# Side-chain swaps in a minibinder against a Streptomyces ParB/Sulfiredoxin domain-containing protein

Target: MSRYTGTLPTGLLNDQQIRPGSWPTWAAVRRDFDRHREDRKTLAELTASIRKAGQREPVDLEVDDDRLGVRLADGHHRALVLMDLGIAEFTFTWCEVGFWSVKKQHKPFPYHLLGL

Starting binder, 86 residues: MSIEELIKMYKETIKKAQENLKNLRKNPRLMRVVEKQLGGMQKLIEALKKMGADPKILKKFEKQLKEAKKEYEREKAEYRRRGRRQ

Predicted complex (target, then binder):
């Protein structure tokens, strides 16, 4: 059974709606990547690639099993590039995270968590 | 819950956390799971202290948790550097 994929407005990638995974804020993600030469190189390569061919690999969203919020689990370099290029929408898959395990989801994303 | 039950719960959680840490490269989604488990173990140690659990057990548990947190931070730092193409 294939994972659910969907699209969401890139503008939802912000500290109030879809937060970064292991950083406290998107600004912290930018600072961290700007501080490392390899991350700057990755961002540049992705910028060229996405400008030419668009997003190829979906990012992965995570929802805790208490359903209180949405974070980006994977794809932070791509997310920053999509935001910087002004790409209107991004593609995603999602997973549900519990205390013991994580479940890749085949059912539709719970859009109501984002006010949709 | 009794001291014995909290000790058992800690032991189950650290074992699973250590297993998940070994698999983070294959499944980065486990990073959030490990984070929850590390937080839970911290709370279990705090509860055991309040209940008067054996100091030798507490010292062992604190050492294990400290080492697991170190490994988690190493894996998180490495994962943050892995940009995927596309």
């Amino acid at each position: 059974m294939s994972r659910y994929t969907g699209t969401l407005p890139t503008g939802l990638l912000n500290d109030q709606q879809i937060r970064p995974g292991s950083w406290p804020t998107w600004a912290a993600v930018r600072r961290d990547f700007d501080r490392h030469r390899e991350d700057r190189k990755t961002l540049a390569e992705l910028t060229a690639s996405i400008r030419k061919a668009g997003q190829r690999e979906p990012v992965d969203l995570e929802v805790d099993d208490d359903r209180l919020g949405v974070r980006l689990a994977d794809g932070h370099h791509r997310a920053l590039v999509l935001m910087d290029l002004g790409i209107a929408e991004f593609t995603f898959t999602w997973c549900e995270v519990g205390f013991w395990s994580v479940k890749k989801q085949h059912k539709p994303f719970p859009y109501h968590l984002l006010g949709l | 819950m009794s001291i014995e039950e909290l000790i058992k719960m800690y032991k189950e959680t650290i074992k699973k956390a250590q297993e998940n840490l070994k698999n983070l490269r294959k499944n980065p989604r486990l990073m959030r799971v490990v984070e929850k488990q590390l937080g839970g173990m911290q709370k279990l140690i705090e509860a055991l202290k309040k209940m008067g659990a054996d100091p030798k057990i507490l010292k062992k548990f604190e050492k294990q948790l400290k080492e697991a947190k170190k490994e988690y931070e190493r894996e998180k730092a490495e994962y943050r550097r892995r940009g995927r193409r596309q």

The target's site includes acidic strand residues (Asp60, Glu62, Asp64, Asp74), a loop bearing Phe99 and Trp100, another bearing Ser22 and Trp23, and the helical residues Asp32 and Asp39. All structures and outcomes here are computed, not measured. Each round starts from the best design so far, and only improvements carry forward.

## Round 1: Arg32Tyr and Lys36Val

Q: On binder helix 2, Arg32 and Lys36 both form salt bridges with target Asp64 and touch its Val97. Could you say whether Arg32Tyr with Lys36Val favours binding?

A: No, the prediction is strongly unfavourable. No reliable bound arrangement emerges. Removing both positive charges beside target Asp64 may cost an anchor, though neither swap is isolated.

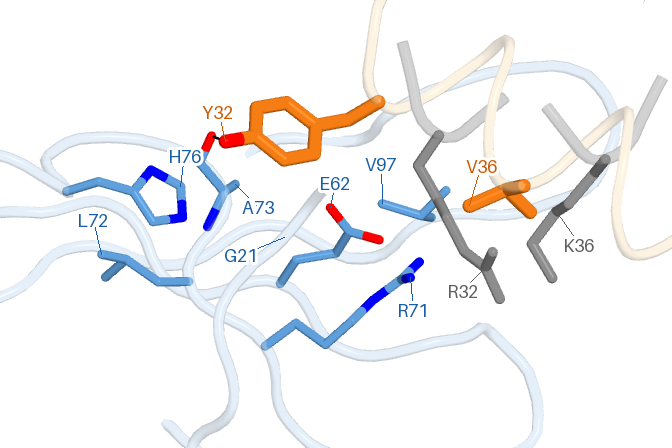
Arg32Tyr and Lys36Val, with old side chains gray, new ones orange, and target residues including Glu62, Arg71 and Val97 blue. Dashes in these pictures mark polar contacts in a single prediction; the text follows the consensus of the predictions, so the two can differ.

## Round 2: Lys76Leu

Q: Lys76, on binder helix 3, rests against target Ser22. Does Lys76Leu retain less affinity than the best design so far?

A: Yes, far less is predicted. Leucine still meets target Ser22, but hydrogen bonds from binder Tyr79 to target Asp74 and binder Arg80 to the Ser22 side chain disappear. A hydrocarbon may suit this polar spot poorly.

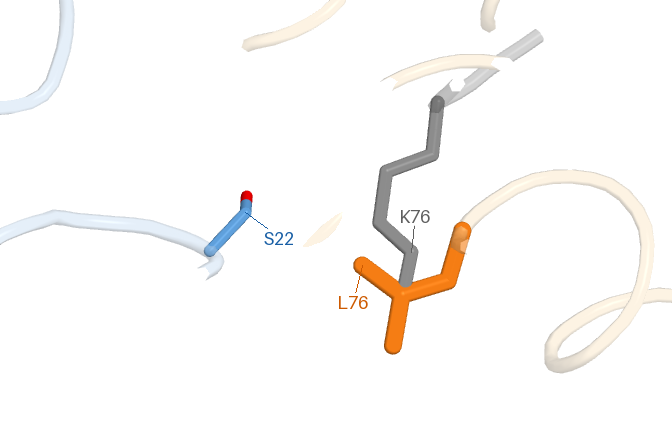
Lys76Leu beside target Ser22.

## Round 3: Thr13Val

Q: Thr13, on binder helix 1, lies against target Phe99. Give me a call on Thr13Val: keep, cut, or indifferent?

A: Keep; predicted binding improves, and Val13 carries forward. It touches target Trp100 as well as Phe99. Trading a hydroxyl for a methyl preserves the branched shape and probably suits these aromatic rings better.

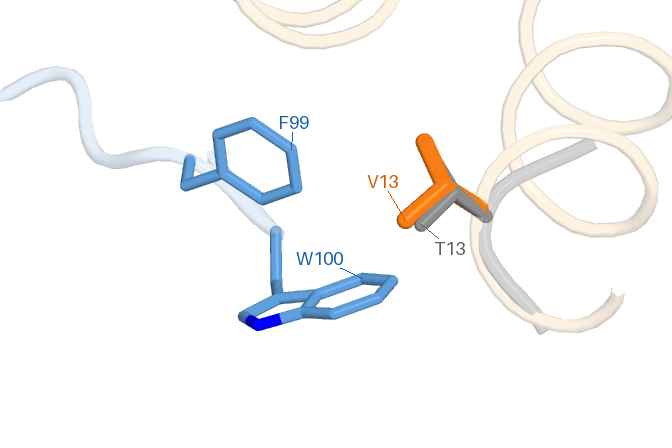
Thr13Val beside target Phe99 and Trp100.

## Round 4: Tyr79Phe and Arg85Lys

Q: Tyr79, on binder helix 3, now hydrogen-bonds to the backbone of target Ala73, while Arg85 in the binder's tail has no stable partner. Is binding lost with Tyr79Phe and Arg85Lys?

A: No, a gain is predicted, and both swaps carry forward. Phe79 rests against target Asp74, and Lys85 grazes target Glu57 and Arg78. Dropping the hydroxyl may spare the cost of stripping water from it, but either swap could be responsible.

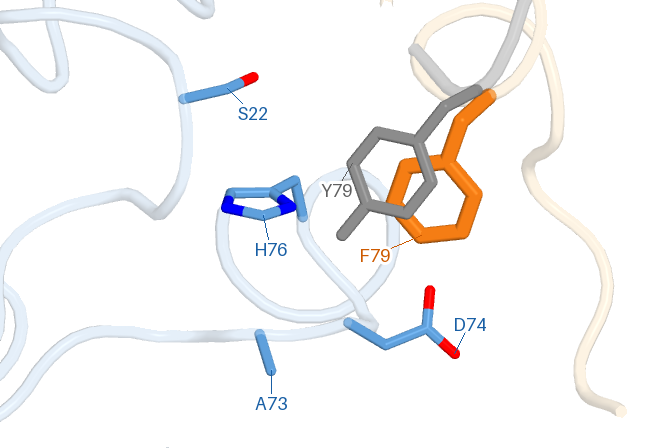
Tyr79Phe with target Ser22, Ala73, Asp74 and His76.

## Round 5: Glu35His and Lys76Tyr

Q: Glu35, on binder helix 2, brushes target Arg71, and binder Lys76 meets target Ser22. Is Glu35His with Lys76Tyr a favourable change?

A: No, modelled binding is far worse. His35 has no lasting contact, while Tyr76 hydrogen-bonds to the target's Ser22 backbone. The binder shifts, its Arg29 and Arg32 losing salt bridges to target Asp74 and Asp64 respectively. New bridges elsewhere apparently fail to compensate.

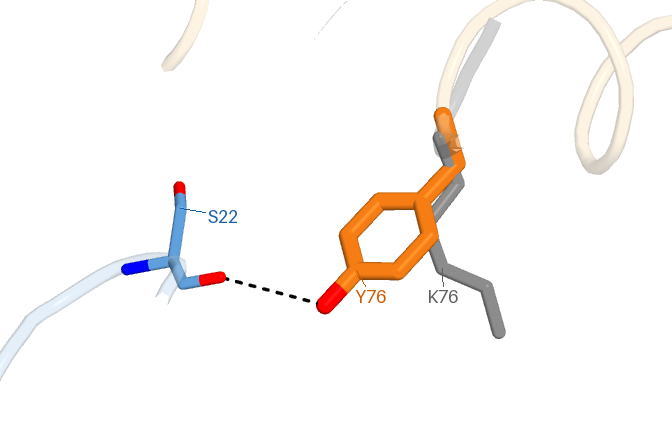
Lys76Tyr near target Ser22, with the old binder overlaid on the new pose.

## Round 6: Lys16Ala and Lys85Tyr

Q: Lys16, on binder helix 1, leans on target Trp100, and binder Lys85 skims target Glu57 and Arg78. Does Lys16Ala with Lys85Tyr retain less affinity?

A: Yes, much less is expected. Ala16 still touches target Trp100, but Tyr85 finds no steady partner. Thinner cover for the ring or lost positive charge near an acidic surface could be responsible.

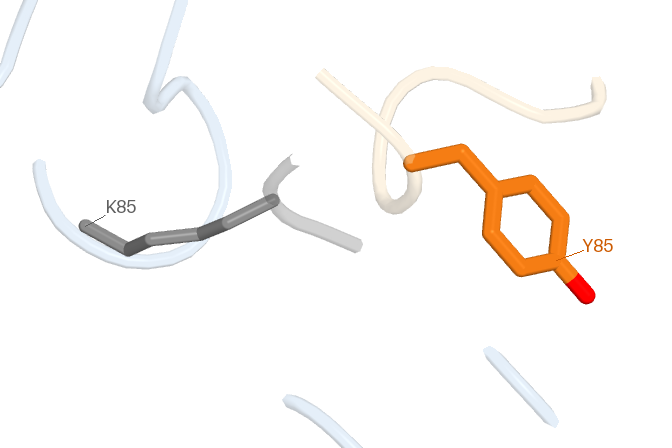
Lys85Tyr, with the old binder overlaid on the new pose and no target residue near enough to draw.

## Round 7: Lys76Gln and Arg82Phe

Q: Binder Lys76 touches target Ser22, and Arg82 in the binder's tail just reaches target His77. What is the call on Lys76Gln with Arg82Phe: keep, cut, or indifferent?

A: Cut; predicted binding worsens sharply. Gln76 stays against target Ser22, Phe82 makes no stable contact, and binder Phe79 leaves target Asp74. Both swaps remove a positive charge, which may weaken attraction.

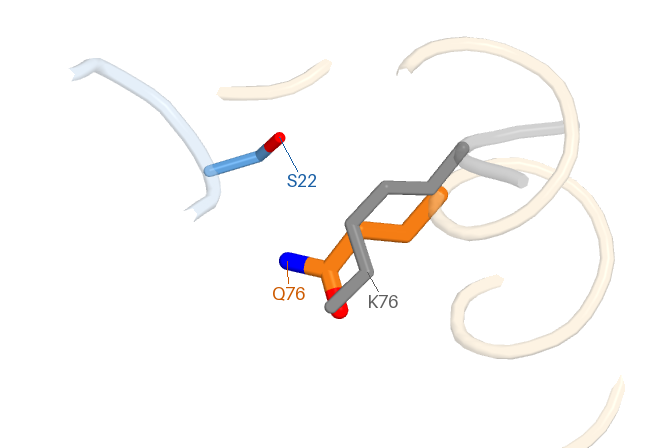
Lys76Gln beside target Ser22.

## Round 8: Arg32Ala and Lys36Glu

Q: Binder Arg32 and Lys36 pair with target Asp64 and lie against its Val97. Is binding lost with Arg32Ala and Lys36Glu?

A: Yes, computed binding declines steeply, and the binder cannot be placed with confidence. Alanine removes a long positive side chain, while glutamate probably repels target Asp64.

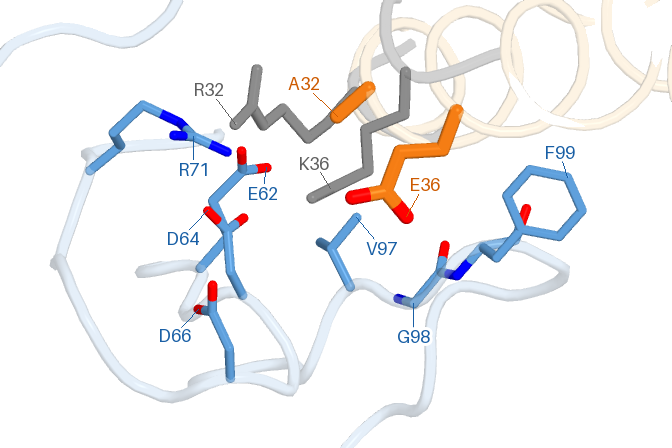
Arg32Ala and Lys36Glu with target residues including Glu62, Asp64, Val97 and Phe99.

## Round 9: Arg80Lys

Q: Arg80, on binder helix 3, lies against target Ser22 and Trp23, hydrogen-bonding to the serine's backbone and side chain. Could you say whether Arg80Lys is favourable?

A: No, it is predicted to be unfavourable. Lysine keeps the packing and backbone bond but loses the side-chain bond, and binder Arg29 parts from target Asp74. Arginine's broad tip likely bridges acceptors that lysine cannot reach together.

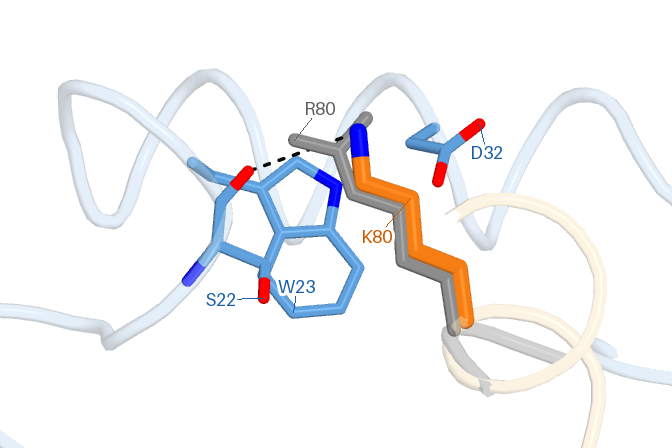
Arg80Lys with target Ser22, Trp23 and Asp32.

## Round 10: Lys76Ala

Q: Binder Lys76 sits against target Ser22. Does Lys76Ala hold less affinity than the best design so far?

A: Yes, far less in the prediction. Alanine loses that contact, binder Phe79 leaves target Asp74, and binder Arg81 loses its bridge to target Asp32. Since leucine also fares badly, lysine's charge and reach together may help seat helix 3.

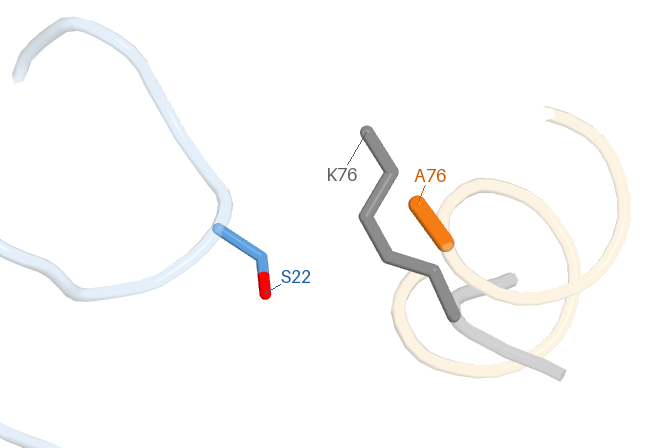
Lys76Ala with target Ser22.

## Round 11: Glu12Asp and Lys85Phe

Q: Glu12, on binder helix 1, grazes target Trp100, as binder Lys85 does target Glu57 and Arg78. Keep, cut, or indifferent for Glu12Asp with Lys85Phe?

A: Cut; modelled binding worsens greatly. Asp12 still grazes target Trp100, and Phe85 has no lasting partner. Losing the tail's lysine charge may matter, but these small contact changes do not explain so large a drop.

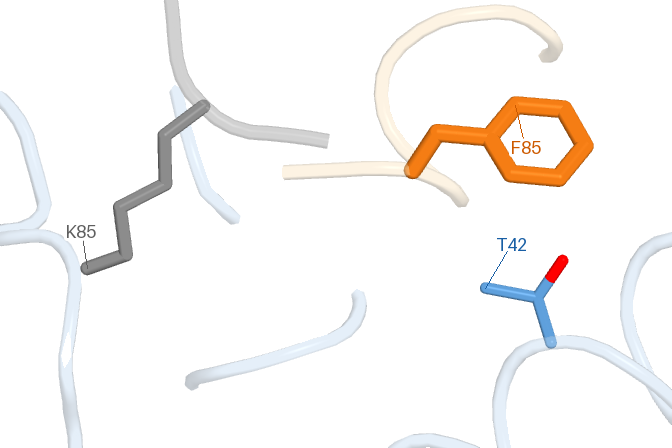
Lys85Phe with target Thr42, the old binder overlaid on the new pose.

## Round 12: Glu35His and Arg81Glu

Q: Binder Glu35 brushes target Arg71. Arg81, on binder helix 3, forms salt bridges with target Asp32 and Asp39 and touches its His36. Is binding lost with Glu35His and Arg81Glu?

A: Yes, a large decline is predicted. Neither new residue holds a contact, and the binder shifts. Reversing the charge beside the aspartates plausibly causes repulsion, though Glu35His may contribute.

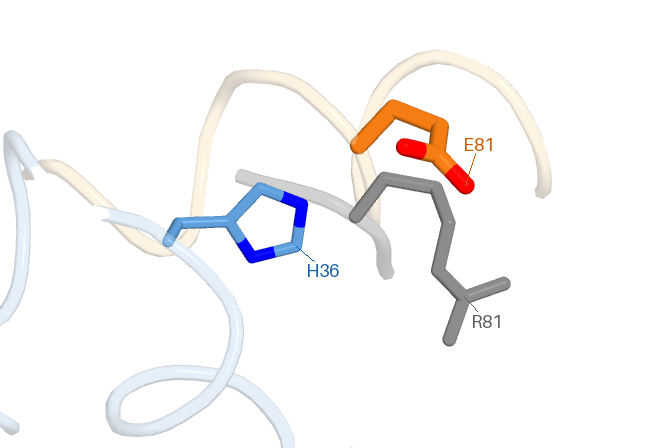
Arg81Glu with target His36, the old binder overlaid on the new pose.

## Round 13: Lys36His

Q: Binder Lys36 pairs with target Asp64 and runs along its Val97, Gly98 and Phe99. Would you call Lys36His favourable for binding?

A: Neutral; predicted binding is about the same, so Lys36 stays. Histidine hydrogen-bonds to target Asp64 and touches Phe99, while binder Arg32 moves its salt bridge from target Asp64 to Glu62. A polar partner for that aspartate may be enough.

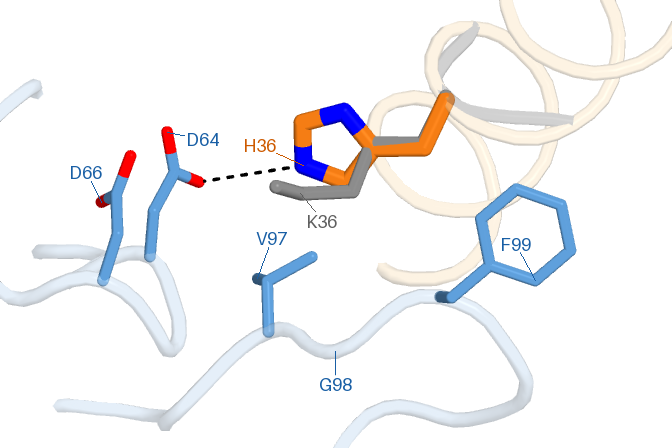
Lys36His with target Asp64, Asp66, Val97, Gly98 and Phe99.

## Round 14: Asn27Ala and Lys76Glu

Q: Asn27, in a binder loop, lightly touches target Val102, and binder Lys76 meets target Ser22. Does Asn27Ala with Lys76Glu retain less affinity?

A: Yes, computed affinity is far lower. Ala27 loses contact, Glu76 only skims target Ser22, and the binder shifts. The charge reversal is a likely cause, given the other swaps at 76, but is not isolated here.

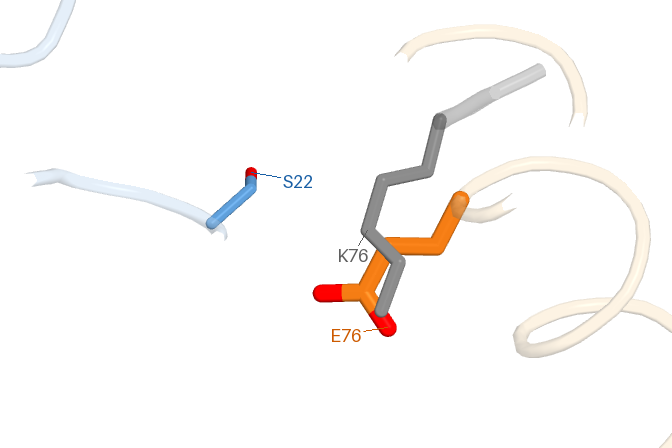
Lys76Glu near target Ser22.

## Round 15: Arg29Lys and Lys85Arg

Q: Arg29, on binder helix 2, bridges target Asp60 and Asp74 and touches its Cys95 and Val102. Binder Lys85 grazes target Glu57 and Arg78. Give me a call on Arg29Lys with Lys85Arg: keep, cut, or indifferent?

A: Cut; predicted binding worsens. Lys29 keeps target Asp60 but loses Asp74 and sits near the target's like-charged Arg3, while Arg85 brushes target Thr42. Lysine probably spans the aspartates less well, although the tail swap may share the cost.

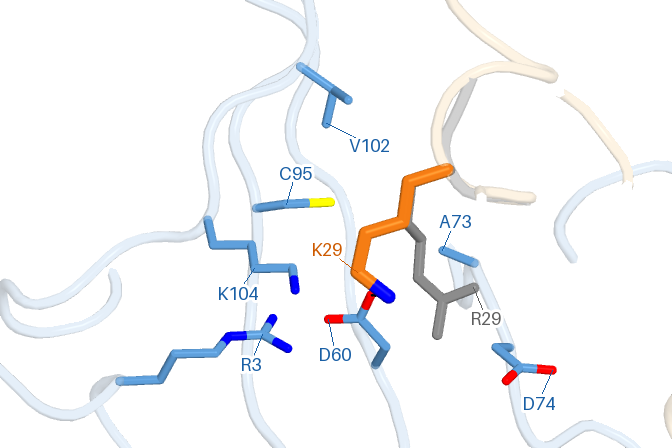
Arg29Lys with target residues including Arg3, Asp60, Asp74, Cys95 and Val102.

## Round 16: Arg80Tyr

Q: Binder Arg80 hydrogen-bonds to target Ser22 and rests on its Trp23. Is binding lost with Arg80Tyr?

A: Yes, it is expected to fall sharply. Tyrosine touches both residues without the hydrogen bonds, the binder shifts, and its Lys76 leaves target Ser22. Together with the milder loss for lysine, this suggests that packing cannot replace those bonds.

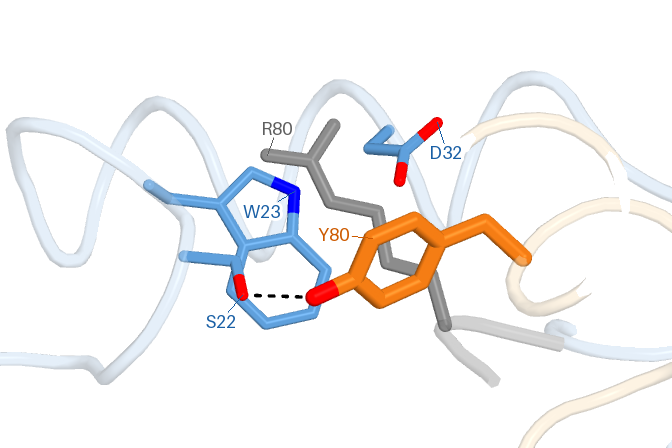
Arg80Tyr with target Ser22, Trp23 and Asp32.

## Round 17: Leu30Ser

Q: Leu30, on binder helix 2, makes glancing contact with target Val102. Could you say whether Leu30Ser is favourable?

A: No, modelled binding is worse. Serine makes the same light contact, so the interface does not explain the result. Leucine may support the binder's own fold, as it favours helices and packs better than serine.

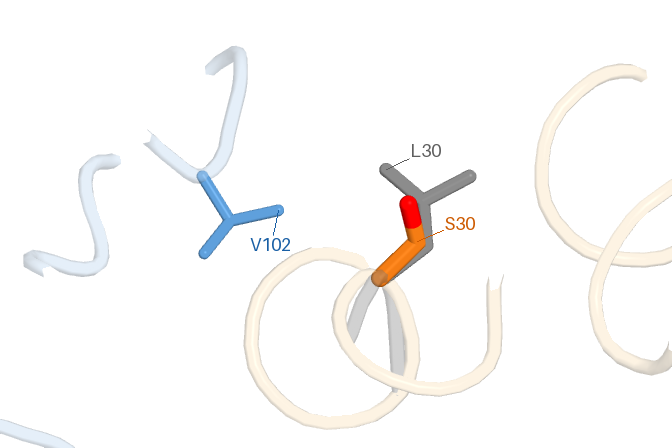
Leu30Ser near target Val102.

## Round 18: Phe79Arg and Lys85Glu

Q: Binder Phe79 lies against target Asp74, and binder Lys85 skims target Glu57 and Arg78. Does Phe79Arg with Lys85Glu retain less affinity than the best design so far?

A: Yes, far less is predicted. Arg79 forms a salt bridge with target Asp74 and bonds to its Ala73 backbone, and Glu85's backbone bonds to target Arg78. Binder Arg29, however, loses target Asp74. The arginines may compete for that acid, and the tail's charge reversal may also hurt.

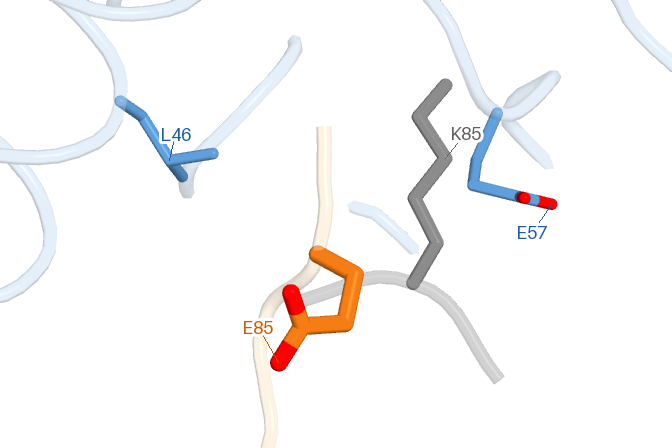
Lys85Glu with target Leu46 and Glu57, the old binder overlaid on the new pose.

## What this target wants from a binder

The best design overall comes from round 4. It carries Thr13Val, Tyr79Phe and Arg85Lys, has a confidently modelled interface, and is predicted to bind better than the start.

Final binder: MSIEELIKMYKEVIKKAQENLKNLRKNPRLMRVVEKQLGGMQKLIEALKKMGADPKILKKFEKQLKEAKKEYEREKAEFRRRGRKQ

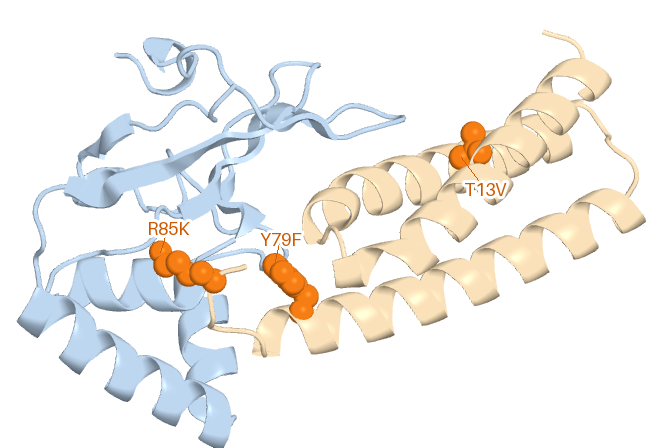
The final complex, with the target pale blue, the binder pale orange, and side chains changed from the start as orange spheres.

The predictions favour long positive side chains facing the target's acids: binder Arg29 at target Asp60 and Asp74, binder Arg32 and Lys36 at target Asp64, and binder Arg81 at target Asp32 and Asp39. That evidence comes from paired swaps, and position 36 also accepts a hydrogen-bonding histidine. Single swaps support binder Lys76 and Arg80 beside target Ser22.

At the target's Phe99 and Trp100 loop, they favour a nonpolar valine at binder position 13, alongside contacts from binder Lys16, Val33 and Gln37. Binder Phe79 and Lys85 are favoured as a pair, and Leu30 is preferred to serine despite its slight contact.

They argue against removing or reversing the binder's positive charges near the acids, trading its Arg80 hydrogen bonds for aromatic bulk, and possibly adding a rival for an acid that is already paired. A new contact may not repay the ones it displaces.